# Side-chain replacements in a minibinder against a GAF domain protein

The target was a protein annotated as FOG: GAF domain, from the Terrabacteria group, possibly represented here by a single domain.

Target sequence: MSMIAYIGFNFPIKRNEGDVEHEYEVDYVCPDAEHLNIVKQKHFTTPYIFEILQFANPIWELTDYNKAYSPHNYEKSKKNFLDLCHSLKELLPKGDICEIYICWDGEENEDLEVELKINLNDLQIEAIEIYEKCFIRVEN

Starting binder sequence: QPNFLFQSYNPAWPRELRIRFFRYKVALFRYLLENQIPPGRPRYERIRAALRRAEARLARELA

Nothing was measured at the bench: every structure and every outcome below is a computed prediction.

## 1. Binder positions 11 and 24

Applied to the starting binder, arginine in place of Pro11 and phenylalanine in place of Tyr24 were predicted to be detrimental to binding. Pro11, in the binder's N-terminal loop, had no consistent partner, while Tyr24, on its first helix, lay against target Phe55. The new design could not be placed reliably on the target. Losing proline's rigidity or tyrosine's hydroxyl may have mattered, and the starting binder remained the current lead.

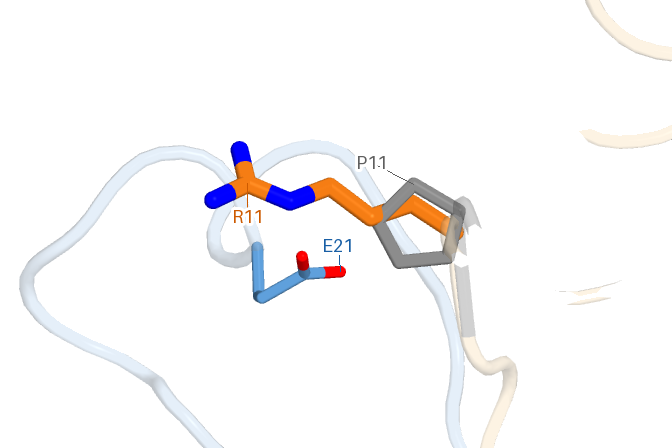
Arginine in place of Pro11, laid onto the earlier pose near target Glu21, with the old side chain gray, the new one orange and target residues blue. The close-ups each come from a single predicted structure, whose polar contacts are dashed; some don't hold up in repeat predictions, and the text doesn't count them.

## 2. Binder positions 29, 31 and 37

Leucine in place of Phe29, arginine in place of Tyr31 and phenylalanine in place of Ile37 made a likely far poorer binder than the current lead. Tyr31 had rested on target Phe55 and Ala56 and hydrogen-bonded to the Ala56 backbone. Phe29 had only grazed target Val29 and Leu53, and Ile37 target Ser2. No dependable complex emerged, so the cost could not be traced to any one replacement.

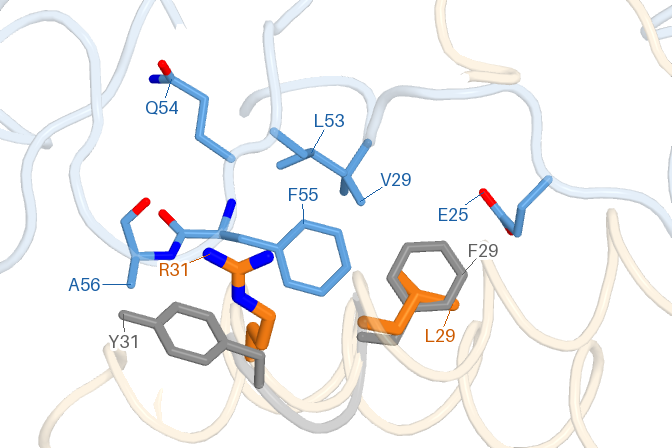
Arginine in place of Tyr31 and leucine in place of Phe29, laid onto the earlier pose beside target Val29, Leu53, Phe55 and Ala56.

## 3. Binder position 22

Carrying leucine in place of Phe22, the binder was expected to attach more firmly, and this design became the current lead. The phenylalanine, on the first helix, had made no lasting contact, and the leucine merely brushed target Val26. Elsewhere, binder Arg43 and Arg57 gained hydrogen bonds to the backbones of target Met3 and Tyr24, respectively. The benefit may therefore have been indirect, with a smaller hydrophobic side chain letting the helices settle better.

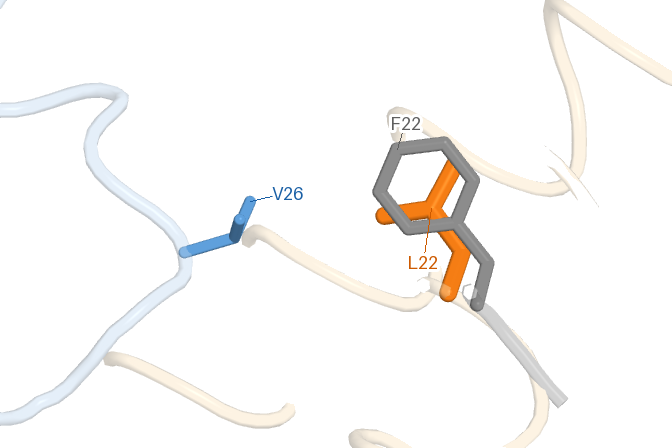
Leucine in place of Phe22, with target Val26.

## 4. Binder positions 6, 7 and 31

With tyrosine in place of Phe6, methionine in place of Gln7 and aspartate in place of Tyr31, predicted binding went up, and all three were carried forward. The binder also shifted on the target. Phe6 had sat in a largely hydrophobic patch formed by target Ile7, Phe9, Leu84, Ser87, Leu88 and Leu91. Tyr6 instead lay along the target helix at Asn80, Asp83 and Leu84 and hydrogen-bonded to Gln54 and Asn80. A ring tipped with a hydroxyl plausibly suited this partly polar site.

Met7, like the glutamine, only skimmed target Asp27, and Asp31 kept the contact with target Phe55 but not with Ala56. Binder Asn3 moved its hydrogen bond from target Ser87 to Asp83. Tyr6 offered the most visible explanation, although it was not tested alone.

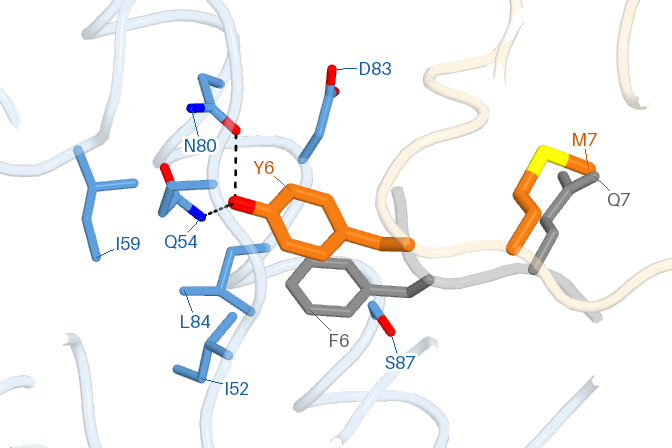
Tyrosine in place of Phe6 and methionine in place of Gln7, with the old binder laid onto the new pose near target Gln54, Asn80, Asp83 and Leu84.

## 5. Binder positions 29, 36 and 46

Tryptophan in place of Phe29, methionine in place of Gln36 and leucine in place of Arg46 were together predicted to be severely detrimental. Gln36 had hydrogen-bonded to the backbone of target Gln54, and Arg46, on the second helix, to that of target Cys30. Neither new side chain could make such a bond, and tryptophan added bulk where Phe29 lightly touched target Leu53. These were possible causes only, since the modelled binder found no convincing position.

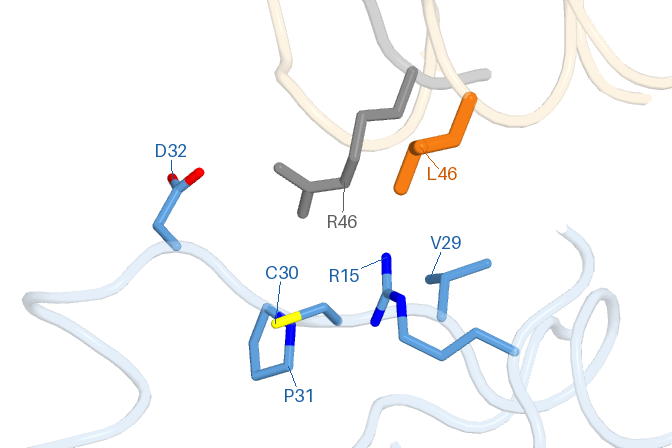
Leucine in place of Arg46, with target Val29, Cys30, Pro31 and Asp32.

## 6. Binder positions 5, 28 and 36

Isoleucine in place of Leu5, tyrosine in place of Leu28 and methionine in place of Gln36 gave what was likely a much weaker binder than the current lead. Leu5 had leaned on target Gln54 and Leu28 on target Phe55, while Gln36 bonded to the Gln54 backbone. All three replacements thus bore on the same target loop, and the predicted placement became unreliable. Met36 was shared with the previous design, which made it suspect without isolating it.

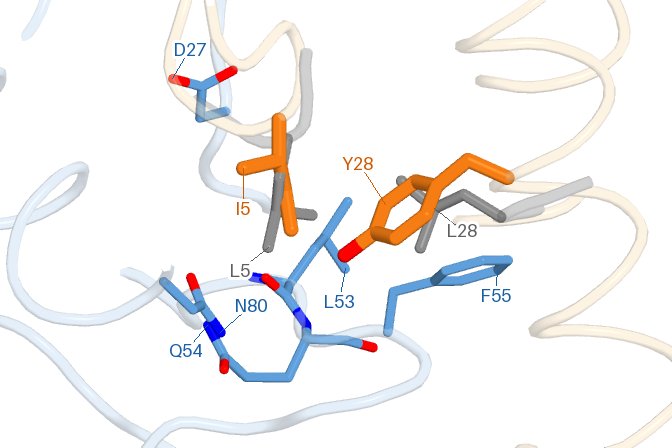
Tyrosine in place of Leu28 and isoleucine in place of Leu5, with target Leu53, Gln54, Phe55 and Asn80.

## 7. Binder positions 9 and 32

Carrying histidine in place of Tyr9 and serine in place of Leu32, the binder was expected to attach far less firmly. Tyr9 had only glancing contacts with target Asn16, Glu23 and Tyr24, whereas Leu32 sat against target Leu53. A small, polar serine would probably leave that leucine poorly covered, but there was no trustworthy complex in which to check this.

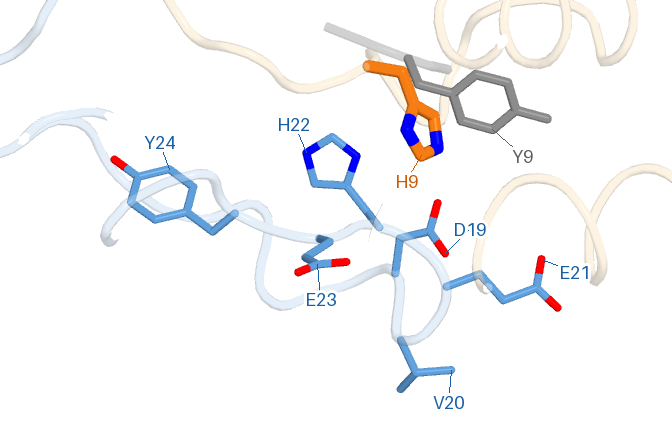
Histidine in place of Tyr9, beside the target stretch from Asp19 to Tyr24.

## 8. Binder positions 6, 42 and 43

With phenylalanine in place of Tyr6, glutamate in place of Pro42 and lysine in place of Arg43, predicted binding fell sharply. Phe6 stayed near target Asp83 and Leu84 and made a backbone hydrogen bond to Asp27, but lost the tyrosine's bonds to Gln54 and Asn80.

On the second helix, Glu42 put a negative charge beside target Asp32, though it also formed hydrogen bonds there. Arg43 had made salt bridges with both target Asp32 and Glu51; lysine kept only the Glu51 bridge, and binder Arg41 lost its bridge to Asp32 too. Poorer charge matching at this acidic patch may have added to the losses at position 6.

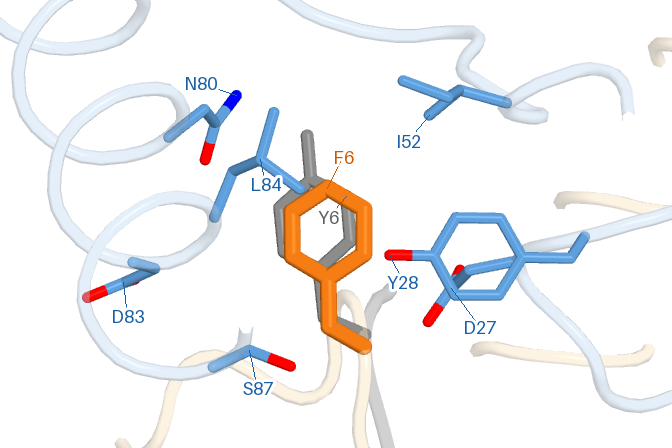
Phenylalanine in place of Tyr6, with target Asp27, Ile52, Asn80, Asp83 and Leu84.

## 9. Binder position 43

On its own, tyrosine in place of Arg43 was predicted to be highly detrimental to binding. The arginine had paired with Asp32 in a target loop and Glu51 on a target strand, and without it the binder had no well-defined placement. A neutral ring cannot form salt bridges. Taken with the lysine design, this suggested that the site favored both a positive charge and arginine's broad, far-reaching guanidinium group.

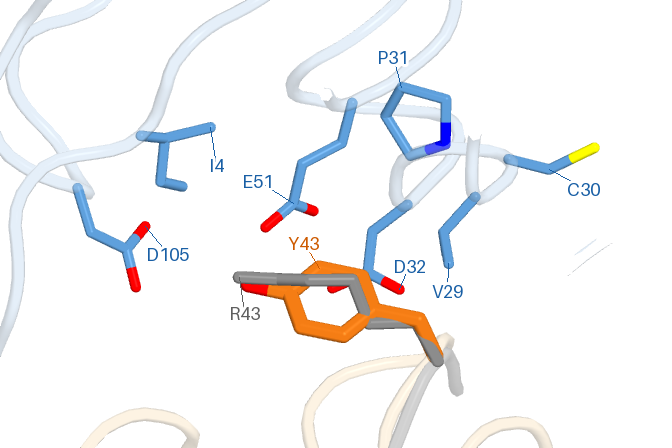
Tyrosine in place of Arg43, laid onto the earlier pose near target Ile4, Asp32 and Glu51.

## 10. Binder positions 6, 8 and 24

Arginine in place of Tyr6, arginine in place of Ser8 and leucine in place of Tyr24 made a likely far worse binder than the current lead. The design removed the ring that linked target Gln54 and Asn80 and the ring that met target Phe55. It also put a long, charged side chain where little Ser8 had nestled against target Tyr24. The prediction settled on no credible arrangement, leaving these effects unresolved.

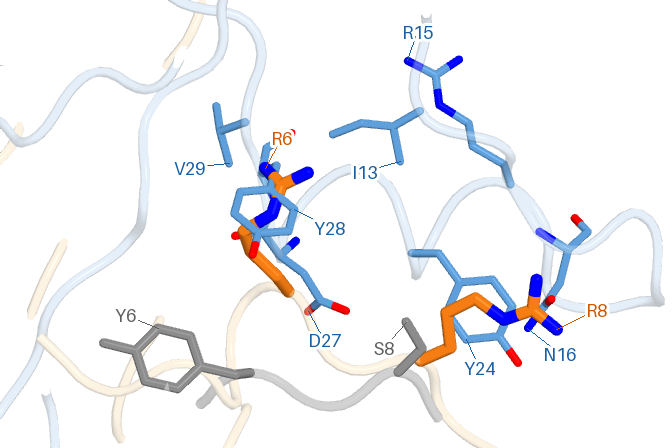
Arginines in place of Tyr6 and Ser8, laid onto the earlier pose near target Arg15, Tyr24, Asp27 and Tyr28.

## 11. Binder positions 32 and 50

Carrying isoleucine in place of both Leu32 and Ala50, the binder was expected to hold less firmly. Ile32 still met target Leu53, and Ile50, like the alanine, found no regular partner, so the contacts did not explain the decline. One possibility was that β-branched isoleucine sat less comfortably in the helices than leucine or alanine.

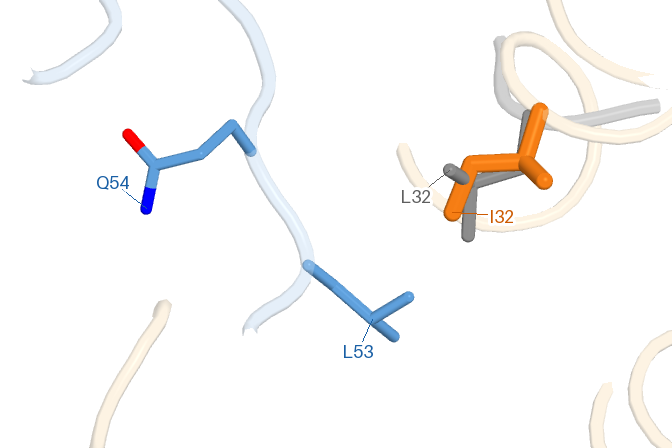
Isoleucine in place of Leu32, with target Leu53 and Gln54.

## 12. Binder positions 8 and 50

With glycine in place of Ser8 and tyrosine in place of Ala50, predicted binding rose, and this design became the current lead. Position 8 traded its contact with target Tyr24 for a backbone-to-backbone hydrogen bond with target Glu25, perhaps helped by glycine's flexibility. Tyr50 reached from the second helix to target Val29, which alanine had been too short to engage.

Binder Tyr6 also gained contact with target Ile52, binder Ile47 met target Leu53, and binder Arg53 bonded to the backbone of target Asn16. Both replacements made new contacts, and the credit could not be divided.

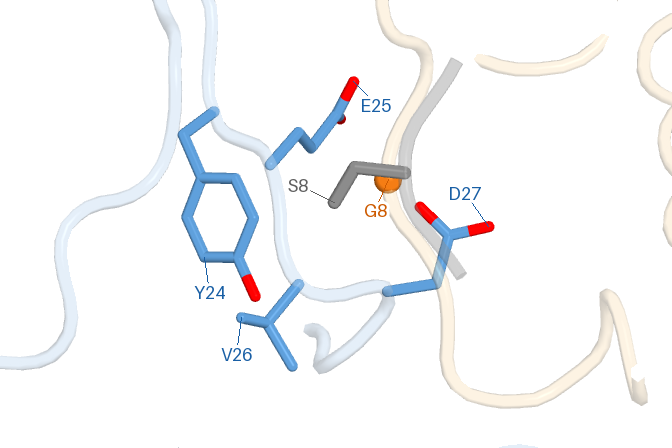
Glycine in place of Ser8, alongside target Tyr24, Glu25, Val26 and Asp27.

## 13. Binder positions 28, 36 and 42

Applied to the current lead, glutamine in place of Leu28, leucine in place of Gln36 and histidine in place of Pro42 were predicted to weaken binding greatly. Leu36 still touched target Ser2 but lost the hydrogen bonds to Ser2 and the Gln54 backbone. Gln28 picked up a bond to that same backbone and stayed against target Phe55, evidently without making up for the other changes. His42 hardly reached target Asp32, where the proline had fitted closely, and binder Ile47 came away from target Val29.

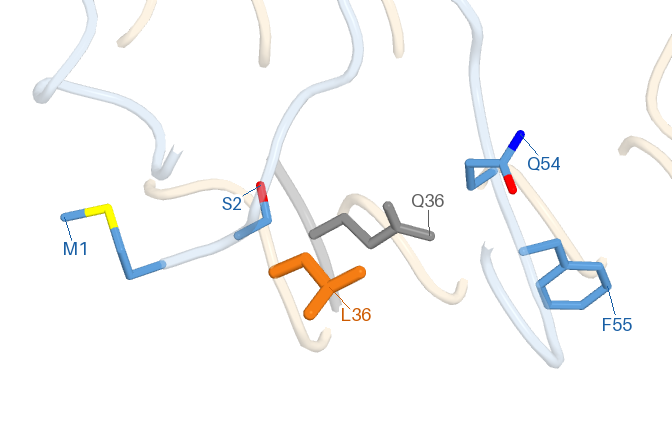
Leucine in place of Gln36, with target Met1, Ser2, Gln54 and Phe55.

## 14. Binder position 7

Isoleucine in place of Met7, with no other change, gave a likely much poorer binder than the current lead. The methionine had only brushed target Glu25 and Asp27, yet the new design could not be positioned with any certainty, so direct contacts explained little. Branching close to the backbone may have hindered the loop from presenting the binder's neighboring Tyr6 and Gly8.

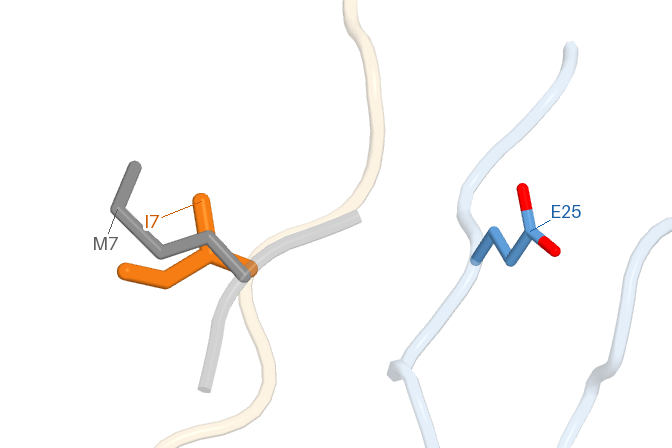
Isoleucine in place of Met7, laid onto the earlier pose near target Glu25.

## 15. Binder positions 6 and 7

Carrying leucine in place of Tyr6 and lysine in place of Met7, the binder was expected to attach less firmly. Its pose shifted, and Leu6 settled against target Leu84 and Leu88, in the patch Phe6 had originally occupied, without the hydrogen bonds to Gln54 and Asn80. Lys7 only grazed target Arg15 and Tyr28. Binder Asn3 left target Asn80 and Asp83 and returned to Ser87. This partial reversal supported the inference that Tyr6 helped hold the loop in its more favorable position.

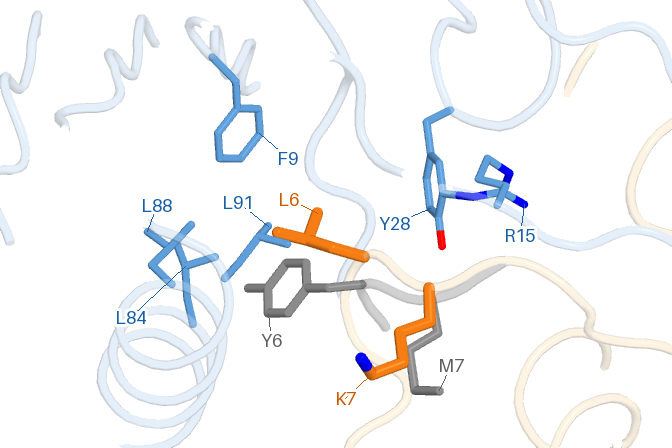
Leucine in place of Tyr6 and lysine in place of Met7, with the old binder laid onto the new pose near target Arg15, Tyr28, Leu84 and Leu88.

## 16. Binder positions 24 and 50

With phenylalanine in place of Tyr24 and isoleucine in place of Tyr50, predicted binding dropped steeply. Phe24 no longer held target Phe55, and Ile50 scarcely reached target Val29. Binder Leu5 and Leu32 gained contact with Phe55, but Asn3 and Tyr6 loosened at target Asn80. Each replacement had appeared in an earlier unfavorable design, which pointed toward tyrosine at both positions, though neither was tested singly.

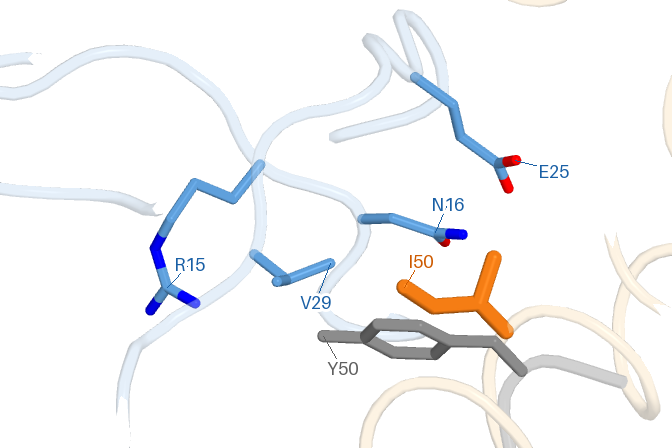
Isoleucine in place of Tyr50, with target Arg15, Asn16, Glu25 and Val29.

## What the target wants from a binder

Design 12 was the best overall, with a confidently modelled interface and far better predicted binding than the start. It carried Tyr6, Met7, Gly8, Leu22, Asp31 and Tyr50.

Final binder sequence: QPNFLYMGYNPAWPRELRIRFLRYKVALFRDLLENQIPPGRPRYERIRAYLRRAEARLARELA

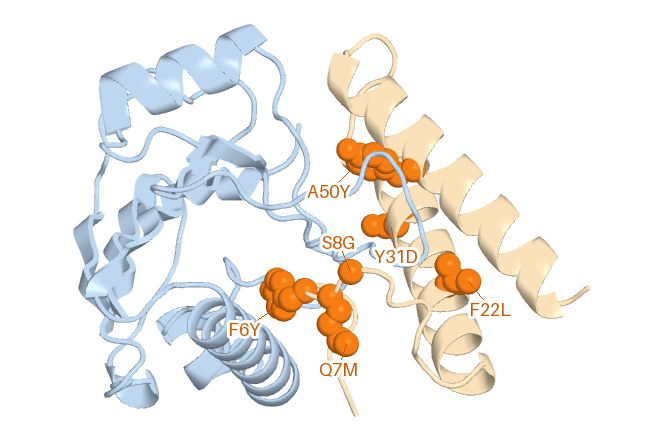
The final complex, with the target pale blue, the binder pale orange and the side chains that differ from the start as orange spheres.

In the binder's N-terminal loop, the predictions favored a hydrogen-bonding aromatic, Tyr6, between target Gln54 and Asn80, supported by Asn3 at target Asn80 and Asp83. They preferred unbranched Met7 to isoleucine, and the best design had Gly8 pairing with the backbone of target Glu25.

Along the first helix, they favored covering target Phe55 with Tyr24, Ala27 and Leu28, and target Leu53 with hydrophobic Phe29 and Leu32. Polar Gln36 tied this region to the target's Gln54 backbone, and leucine did better than phenylalanine at peripheral position 22.

Around the second helix, they favored arginines facing the target's acids: Arg41 at Asp32 and Asp105, Arg46 at Asp32 and, best supported, Arg43 at Glu51. Binder Ile47 and the long ring of Tyr50 covered target Val29.

The clearest replacements to avoid were tyrosine at binder position 43 and isoleucine at position 7, each very costly alone in the predictions. Evidence from combined replacements also argued against removing the hydroxyl at 6 or 24, making 36 hydrophobic, making 32 small and polar, or placing an acid beside target Asp32.